The target is an archaeal DUF504 domain-containing protein: MARLSKAKRVKRRWVGVRLKREPDREYLESEIQYLIPDSDLRLYDLQKDGQYSIAIIRVPLPDLPRFRMVSEECEWIEPLTTSGKIRLVRERLSIPKPPRRR

The starting design is a 77-residue minibinder: MEYYEVVFEDHKIGENYVFVVEVDENKEVVRIISYGKKKVSNPMKMFEKAYDDDDYSKTRTPITKEEFEAVVKKYGQ

The two are predicted to dock like this:
Amino acid sequence: MARLSKAKRVKRRWVGVRLKREPDREYLESEIQYLIPDSDLRLYDLQKDGQYSIAIIRVPLPDLPRFRMVSEECEWIEPLTTSGKIRLVRERLSIPKPPRRR
Amino acid sequence: MEYYEVVFEDHKIGENYVFVVEVDENKEVVRIISYGKKKVSNPMKMFEKAYDDDDYSKTRTPITKEEFEAVVKKYGQ
């Protein structure tokens, strides 16, 4: 078990969120760590979408239920969608993708 | 048309790819220019690869058409 866990990474999920306002990336990164200080939360995508910003946060799978609970109490962040593949989150949020798929 | 700067960061090596893109009303990229320190021979293919890859983060910032065209003049055709 110990040898195999050394070769394996903790599974992660990408959570697409809507932000109440448009924080800069550095500020947002620190605010996210405050949600679950002992979790390896990581900000991936950040973009403006109309009046709000859209972001994607990588959440370790074991922390996902806790992330959802914390997000419900948090007035500035709204979870929208979750996937094990960032591409699916990007597609669901209508983030522009390259054309040229036949 | 909408215009954006898009920065992909490869978390494994800590390197950035910087693009400016023109996006049509169907939310598809119709023109793309790569610029900055990292040269990319096929910007559209690199953008597609990074878009699909769990190891890349993306920051998208709106730019003006004039800013996009300035990059086209300096770095592309």

The site combines a strand, a helix and a loop of the target. The strand, from Arg42 to Lys48, offers backbone for β pairing, with Trp14 and Arg25 nearby. The helix presents Ile86, Arg87 and Arg90, and leads into a proline-rich loop running from Ser94 to Pro99. The starting binder lays its fourth strand along the target's strand and rests its helix against the target's helix and loop.

All structures here, and all verdicts on whether a mutation strengthens, weakens or maintains binding, are computed rather than measured. Each mutant is made from the best design so far, the reference, and compared with it.

K27N, in a binder loop, leaves predicted binding about the same. Lys27 only grazes the target's loop, whereas Asn27 hydrogen-bonds to the backbone of target Ser94, rests on Pro96 and pairs its main chain with Lys97. These closer contacts bring no clear benefit, and the starting design remains the reference.

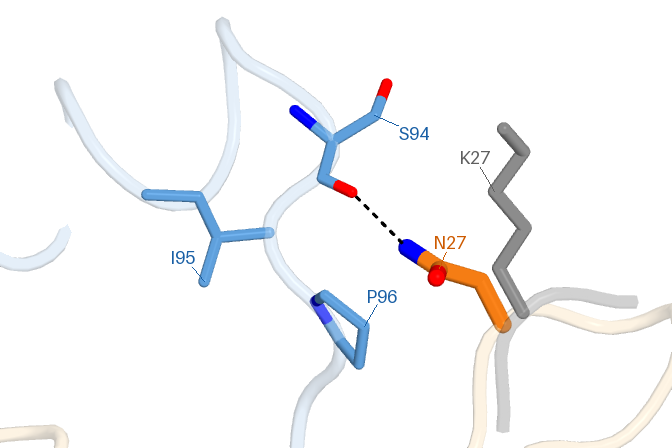
K27N beside target Ser94, Ile95 and Pro96, with the old side chain in gray, the new one in orange and target residues in blue. Throughout, dashed lines are the polar contacts of just the one model drawn; a bond that most other predictions lack is treated as absent in the text.

K58I, in the binder's fourth strand, is predicted to bind far more tightly. Both residues contact target Asp45 and pair with the backbone of Leu46. Isoleucine gives up hydrogen bonds to target Tyr44 and Gln47, and now leans on Arg90. It probably helps to remove a positive charge near that arginine and put a strand-favoring, nonpolar side chain there. This mutant becomes the reference.

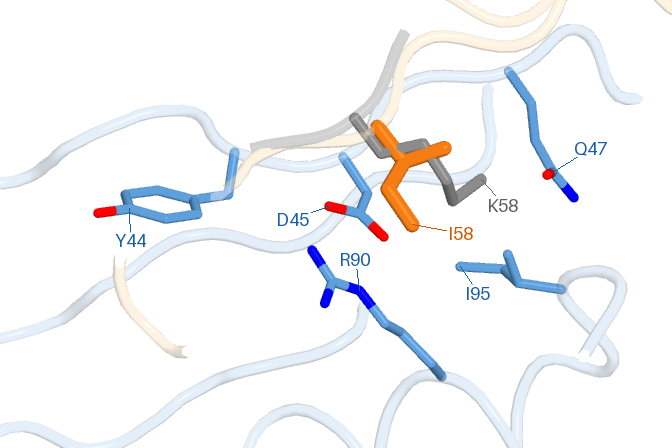
K58I with target Tyr44, Asp45, Gln47, Arg90 and Ile95.

Y51W, in the binder's helix, scores below the reference. Tyr51 bridges the target's helix and loop, with its hydroxyl bonded to the backbone of Ile95. Tryptophan still lies against target Arg90 and the loop, but loses that bond and the contacts with Arg87 and Glu91. The larger ring seems a poorer fit, and tyrosine stays.

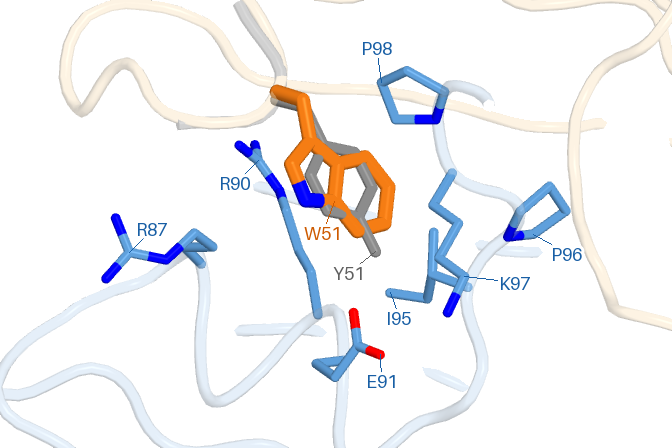
Y51W among target Arg87, Arg90, Glu91 and Ile95 through Pro98.

With F47Y, one helical turn away, predicted binding is essentially unchanged. Binder Phe47 sits against target Lys97 and Pro98. Tyrosine does too, while also reaching Pro96 and hydrogen-bonding to its backbone. The new bond may only repay the cost of taking the hydroxyl out of water, and the mutation is not kept.

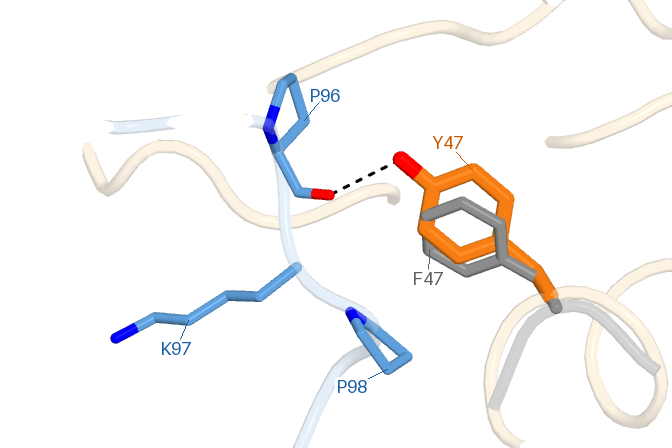
F47Y against target Pro96, Lys97 and Pro98.

R60V, back in the fourth strand, is computed to be highly favorable. Valine loses the arginine's hydrogen bond to target Gln47 but still touches Gln47 and Pro96, and its backbone pairing extends from Leu46 to Lys48. Nearby, binder Ile58 reaches target Ile95, and the binder's Asp53 and Asp54 gain contacts with the target's helix. A compact, β-branched residue plausibly settles the strand, while removing another positive charge facing a basic surface. The reference now carries K58I and R60V.

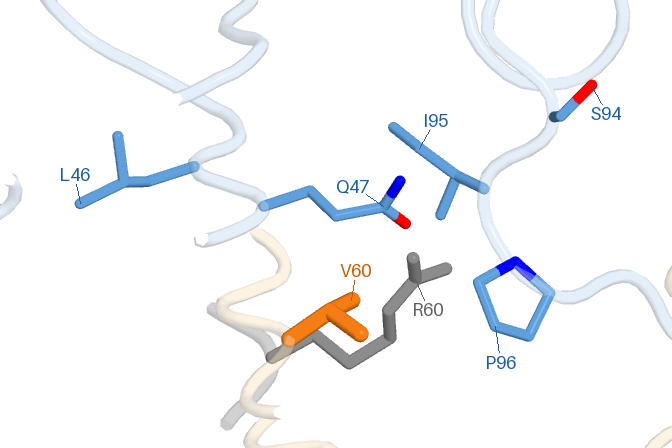
R60V with target Leu46, Gln47 and Ser94 through Pro96.

V7I scores level with the new reference. This position in the binder's first strand makes no lasting contact with the target as either valine or isoleucine, so the extra carbon has little to offer the interface. Val7 stays.

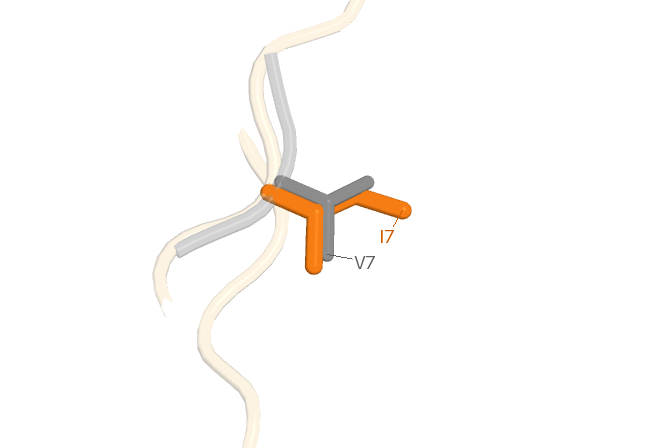
V7I, with no target residue near enough to be drawn.

F47Y, tried again with Val60 in place, makes no appreciable difference to predicted binding. Binder Phe47 now already touches target Pro96, Lys97 and Pro98, so the tyrosine side chain adds only its hydrogen bond to the Pro96 backbone. The ring the two residues share appears to be what counts, and phenylalanine is retained.

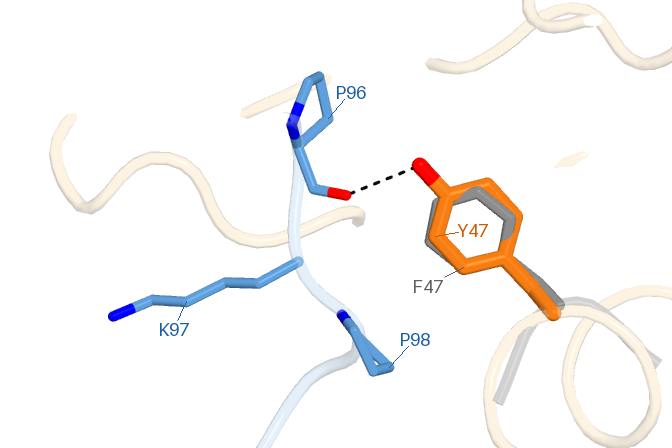
F47Y in the Val60 background, beside target Pro96, Lys97 and Pro98.

I58M is predicted to bind about as tightly as the reference. Methionine reproduces the isoleucine's contacts with target Asp45, Arg90 and Ile95, and its backbone pairing with Leu46. Some contacts elsewhere come and go without net effect. Position 58 thus seems to need nonpolar character more than β-branching. Ile58 is kept.

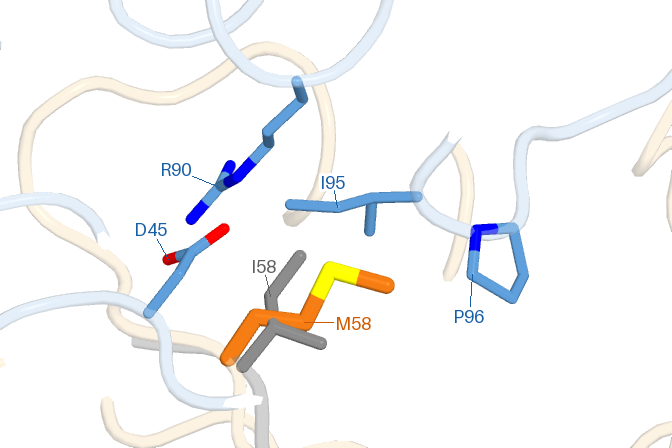
I58M with target Asp45, Arg90, Ile95 and Pro96.

With V60P, predicted binding is far weaker. Val60 pairs with the backbone of target Leu46 and Lys48 and touches Gln47 and Pro96, but proline holds no steady contact, and the binder shifts on the target. Proline has no amide hydrogen to donate and restricts the backbone, which probably breaks the strand pairing. The mutation is discarded.

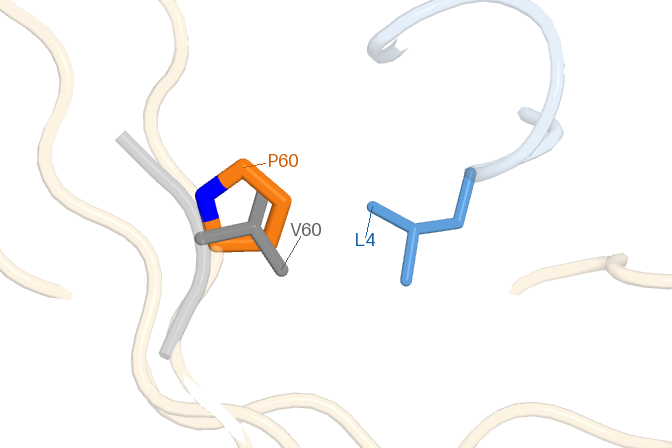
V60P, with the old binder laid onto the new pose and target Leu4 drawn.

M44F, in the binder's helix, is computed to be neutral. Methionine and phenylalanine both rest on target Pro99, at the edge of the site. The ring finds no additional partner, and binder Met44 stays.

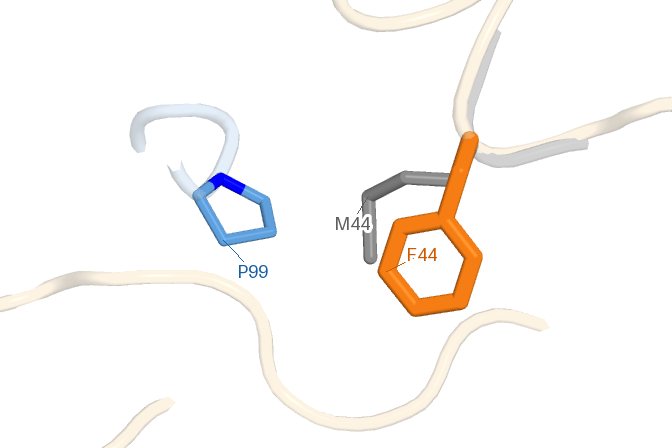
M44F next to target Pro99.

T59D scores far below the reference. Thr59, in the binder's pairing strand, hydrogen-bonds to target Arg25. One might expect aspartate to form a salt bridge there, but the binder moves and Asp59 merely brushes target Gly84, while binder Ile58 comes off target Ile95. Aspartate is a poor strand former, which may outweigh any attraction to the arginine. Threonine is retained.

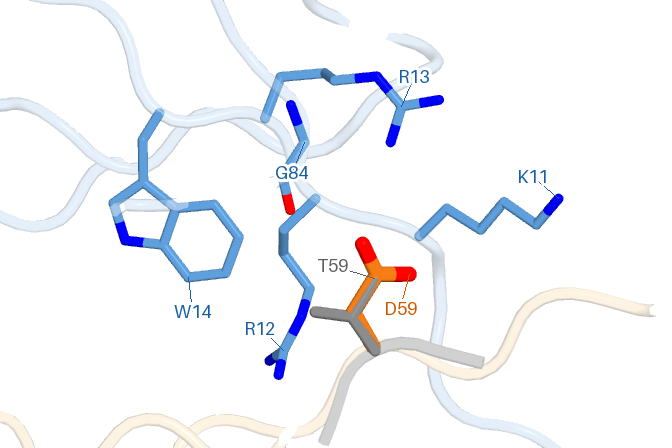
T59D, with the old binder laid onto the new pose, near target Lys11 through Trp14 and Gly84.

F47R is predicted to bind much more weakly. Where phenylalanine covers target Pro96, Lys97 and Pro98, arginine reaches only Pro98, and the binder's Tyr4 and Val23 also lose touch with target Pro96. Aromatic rings stack well on prolines, and a flexible cation beside target Lys97 is probably a poor substitute. The reference keeps Phe47.

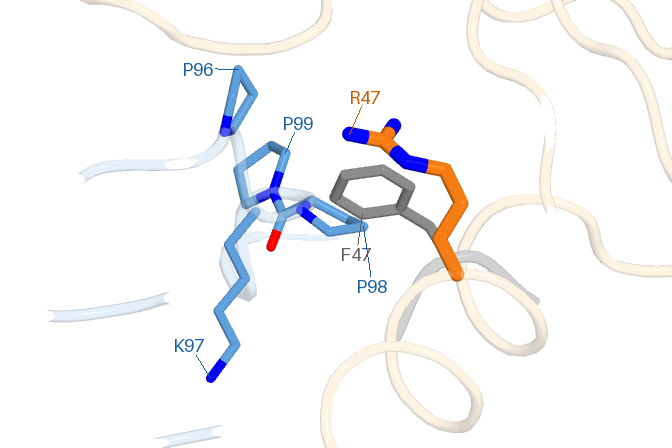
F47R alongside target Pro96 through Pro99.

Y51Q is computed to be strongly unfavorable. Glutamine touches target Ile95 and hydrogen-bonds to the Pro96 backbone, but abandons the tyrosine's contacts with Arg87, Arg90, Lys97 and Pro98. A polar group apparently cannot replace a ring that spans the target's helix and loop, and the mutation is dropped.

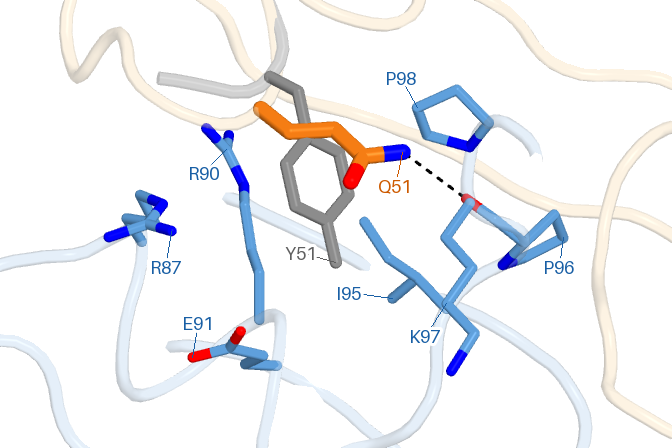
Y51Q among target Arg87, Arg90, Glu91 and Ile95 through Pro98.

Predicted binding is weaker for K27G. Glycine preserves the backbone bond with target Lys97 but loses the lysine's contact with Ser94. That contact also disappears in the V7I mutant at no cost, so added flexibility in the binder's loop may be the better explanation. Lys27 stays.

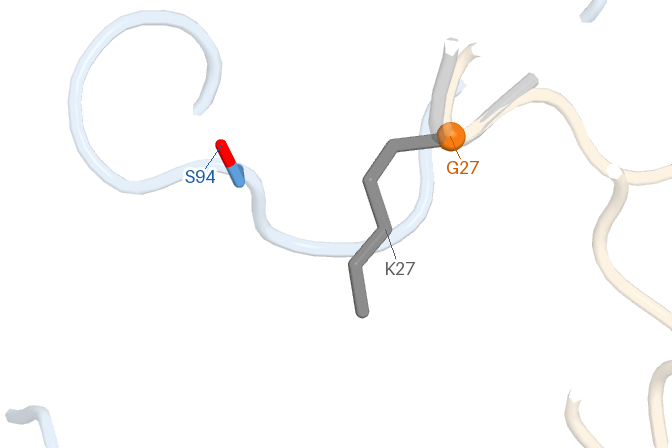
K27G beside target Ser94.

S57K, in the fourth strand, scores about the same as the reference. Both side chains lie against target Tyr44. Lysine brings its charge close to target Arg25, a repulsion perhaps offset by gains elsewhere, such as a hydrogen bond from binder His11 to target Tyr44. It is not carried forward.

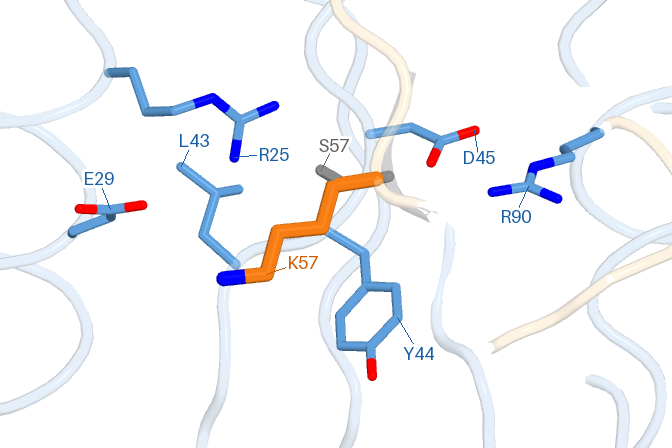
S57K with target Arg25, Glu29, Leu43 through Asp45 and Arg90.

I58K, which restores the starting residue, is predicted to bind more weakly. Lysine keeps the isoleucine's contacts and even adds a hydrogen bond to the backbone of target Pro96. However, binder Tyr51 loses its hold on target Ile95 and Pro96, including its bond to the Ile95 backbone. A charge here probably both sits badly beside target Arg90 and disturbs the tyrosine, and Ile58 remains.

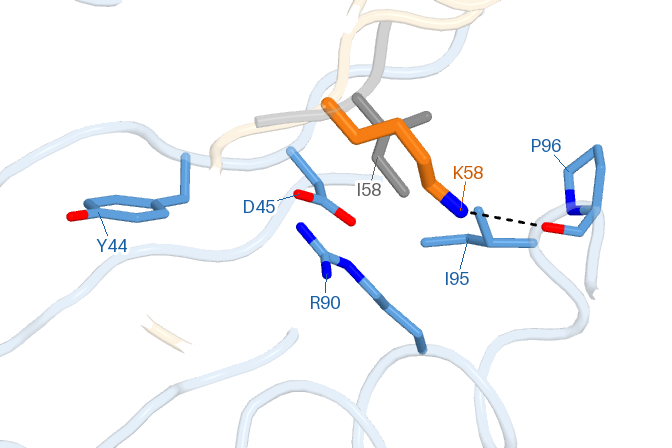
I58K with target Tyr44, Asp45, Arg90, Ile95 and Pro96.

Y51A scores far below the reference. Of the tyrosine's contacts across the target's helix and loop, only the bond from its main chain to target Arg90 survives. Most of this position's contribution therefore seems to come from the side chain, and the mutation is not kept.

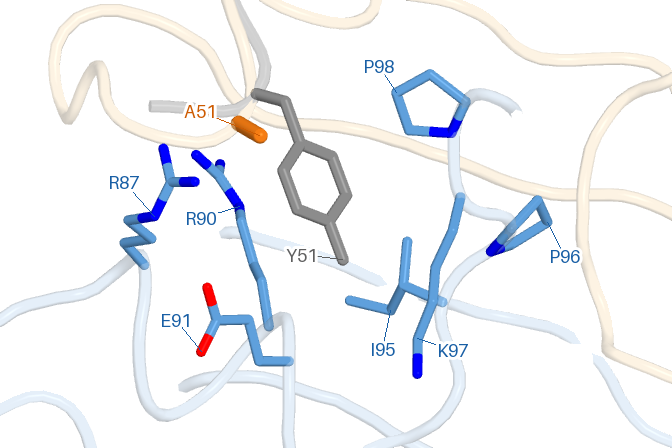
Y51A among target Arg87, Arg90, Glu91 and Ile95 through Pro98.

The best design carries K58I and R60V. It is predicted to bind far more tightly than the starting design, and its interface is modelled with confidence. Its sequence is: MEYYEVVFEDHKIGENYVFVVEVDENKEVVRIISYGKKKVSNPMKMFEKAYDDDDYSITVTPITKEEFEAVVKKYGQ

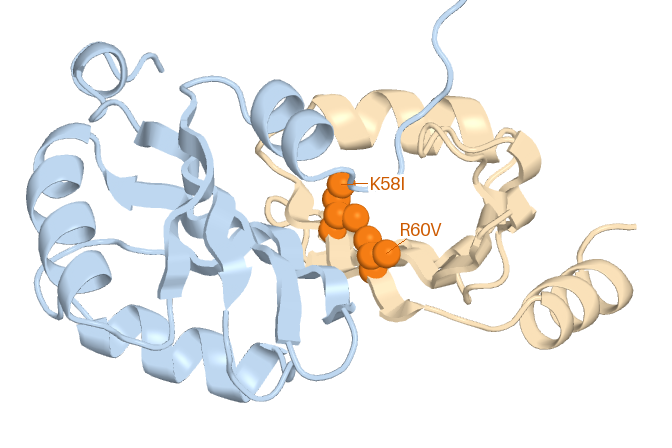
The final complex, with the target in pale blue, the binder in pale orange and the side chains from K58I and R60V as orange spheres.

For this target, the predictions favor a binder strand that pairs along target Tyr44 to Lys48 and carries nonpolar side chains at binder positions 58 and 60. Isoleucine or methionine suits 58 and valine suits 60, with threonine between them reaching target Arg25. They also favor aromatic residues on the binder's helix: phenylalanine or tyrosine at 47 against the target's prolines, and specifically tyrosine at 51, spanning target Arg90 and the loop while bonding to the Ile95 backbone. Binder positions 7, 44 and 57 tolerate the substitutions tried without gaining from them, and 27 accepts lysine or asparagine.

The predictions argue against positive charge at binder positions 47, 58 and 60, aspartate at 59 or proline at 60 in the pairing strand, glycine at 27, and tryptophan, glutamine or alanine at 51. An extra side-chain hydrogen bond is not enough to improve predicted binding here. The large computed gains come from replacing long, basic side chains with nonpolar ones while keeping the strand paired.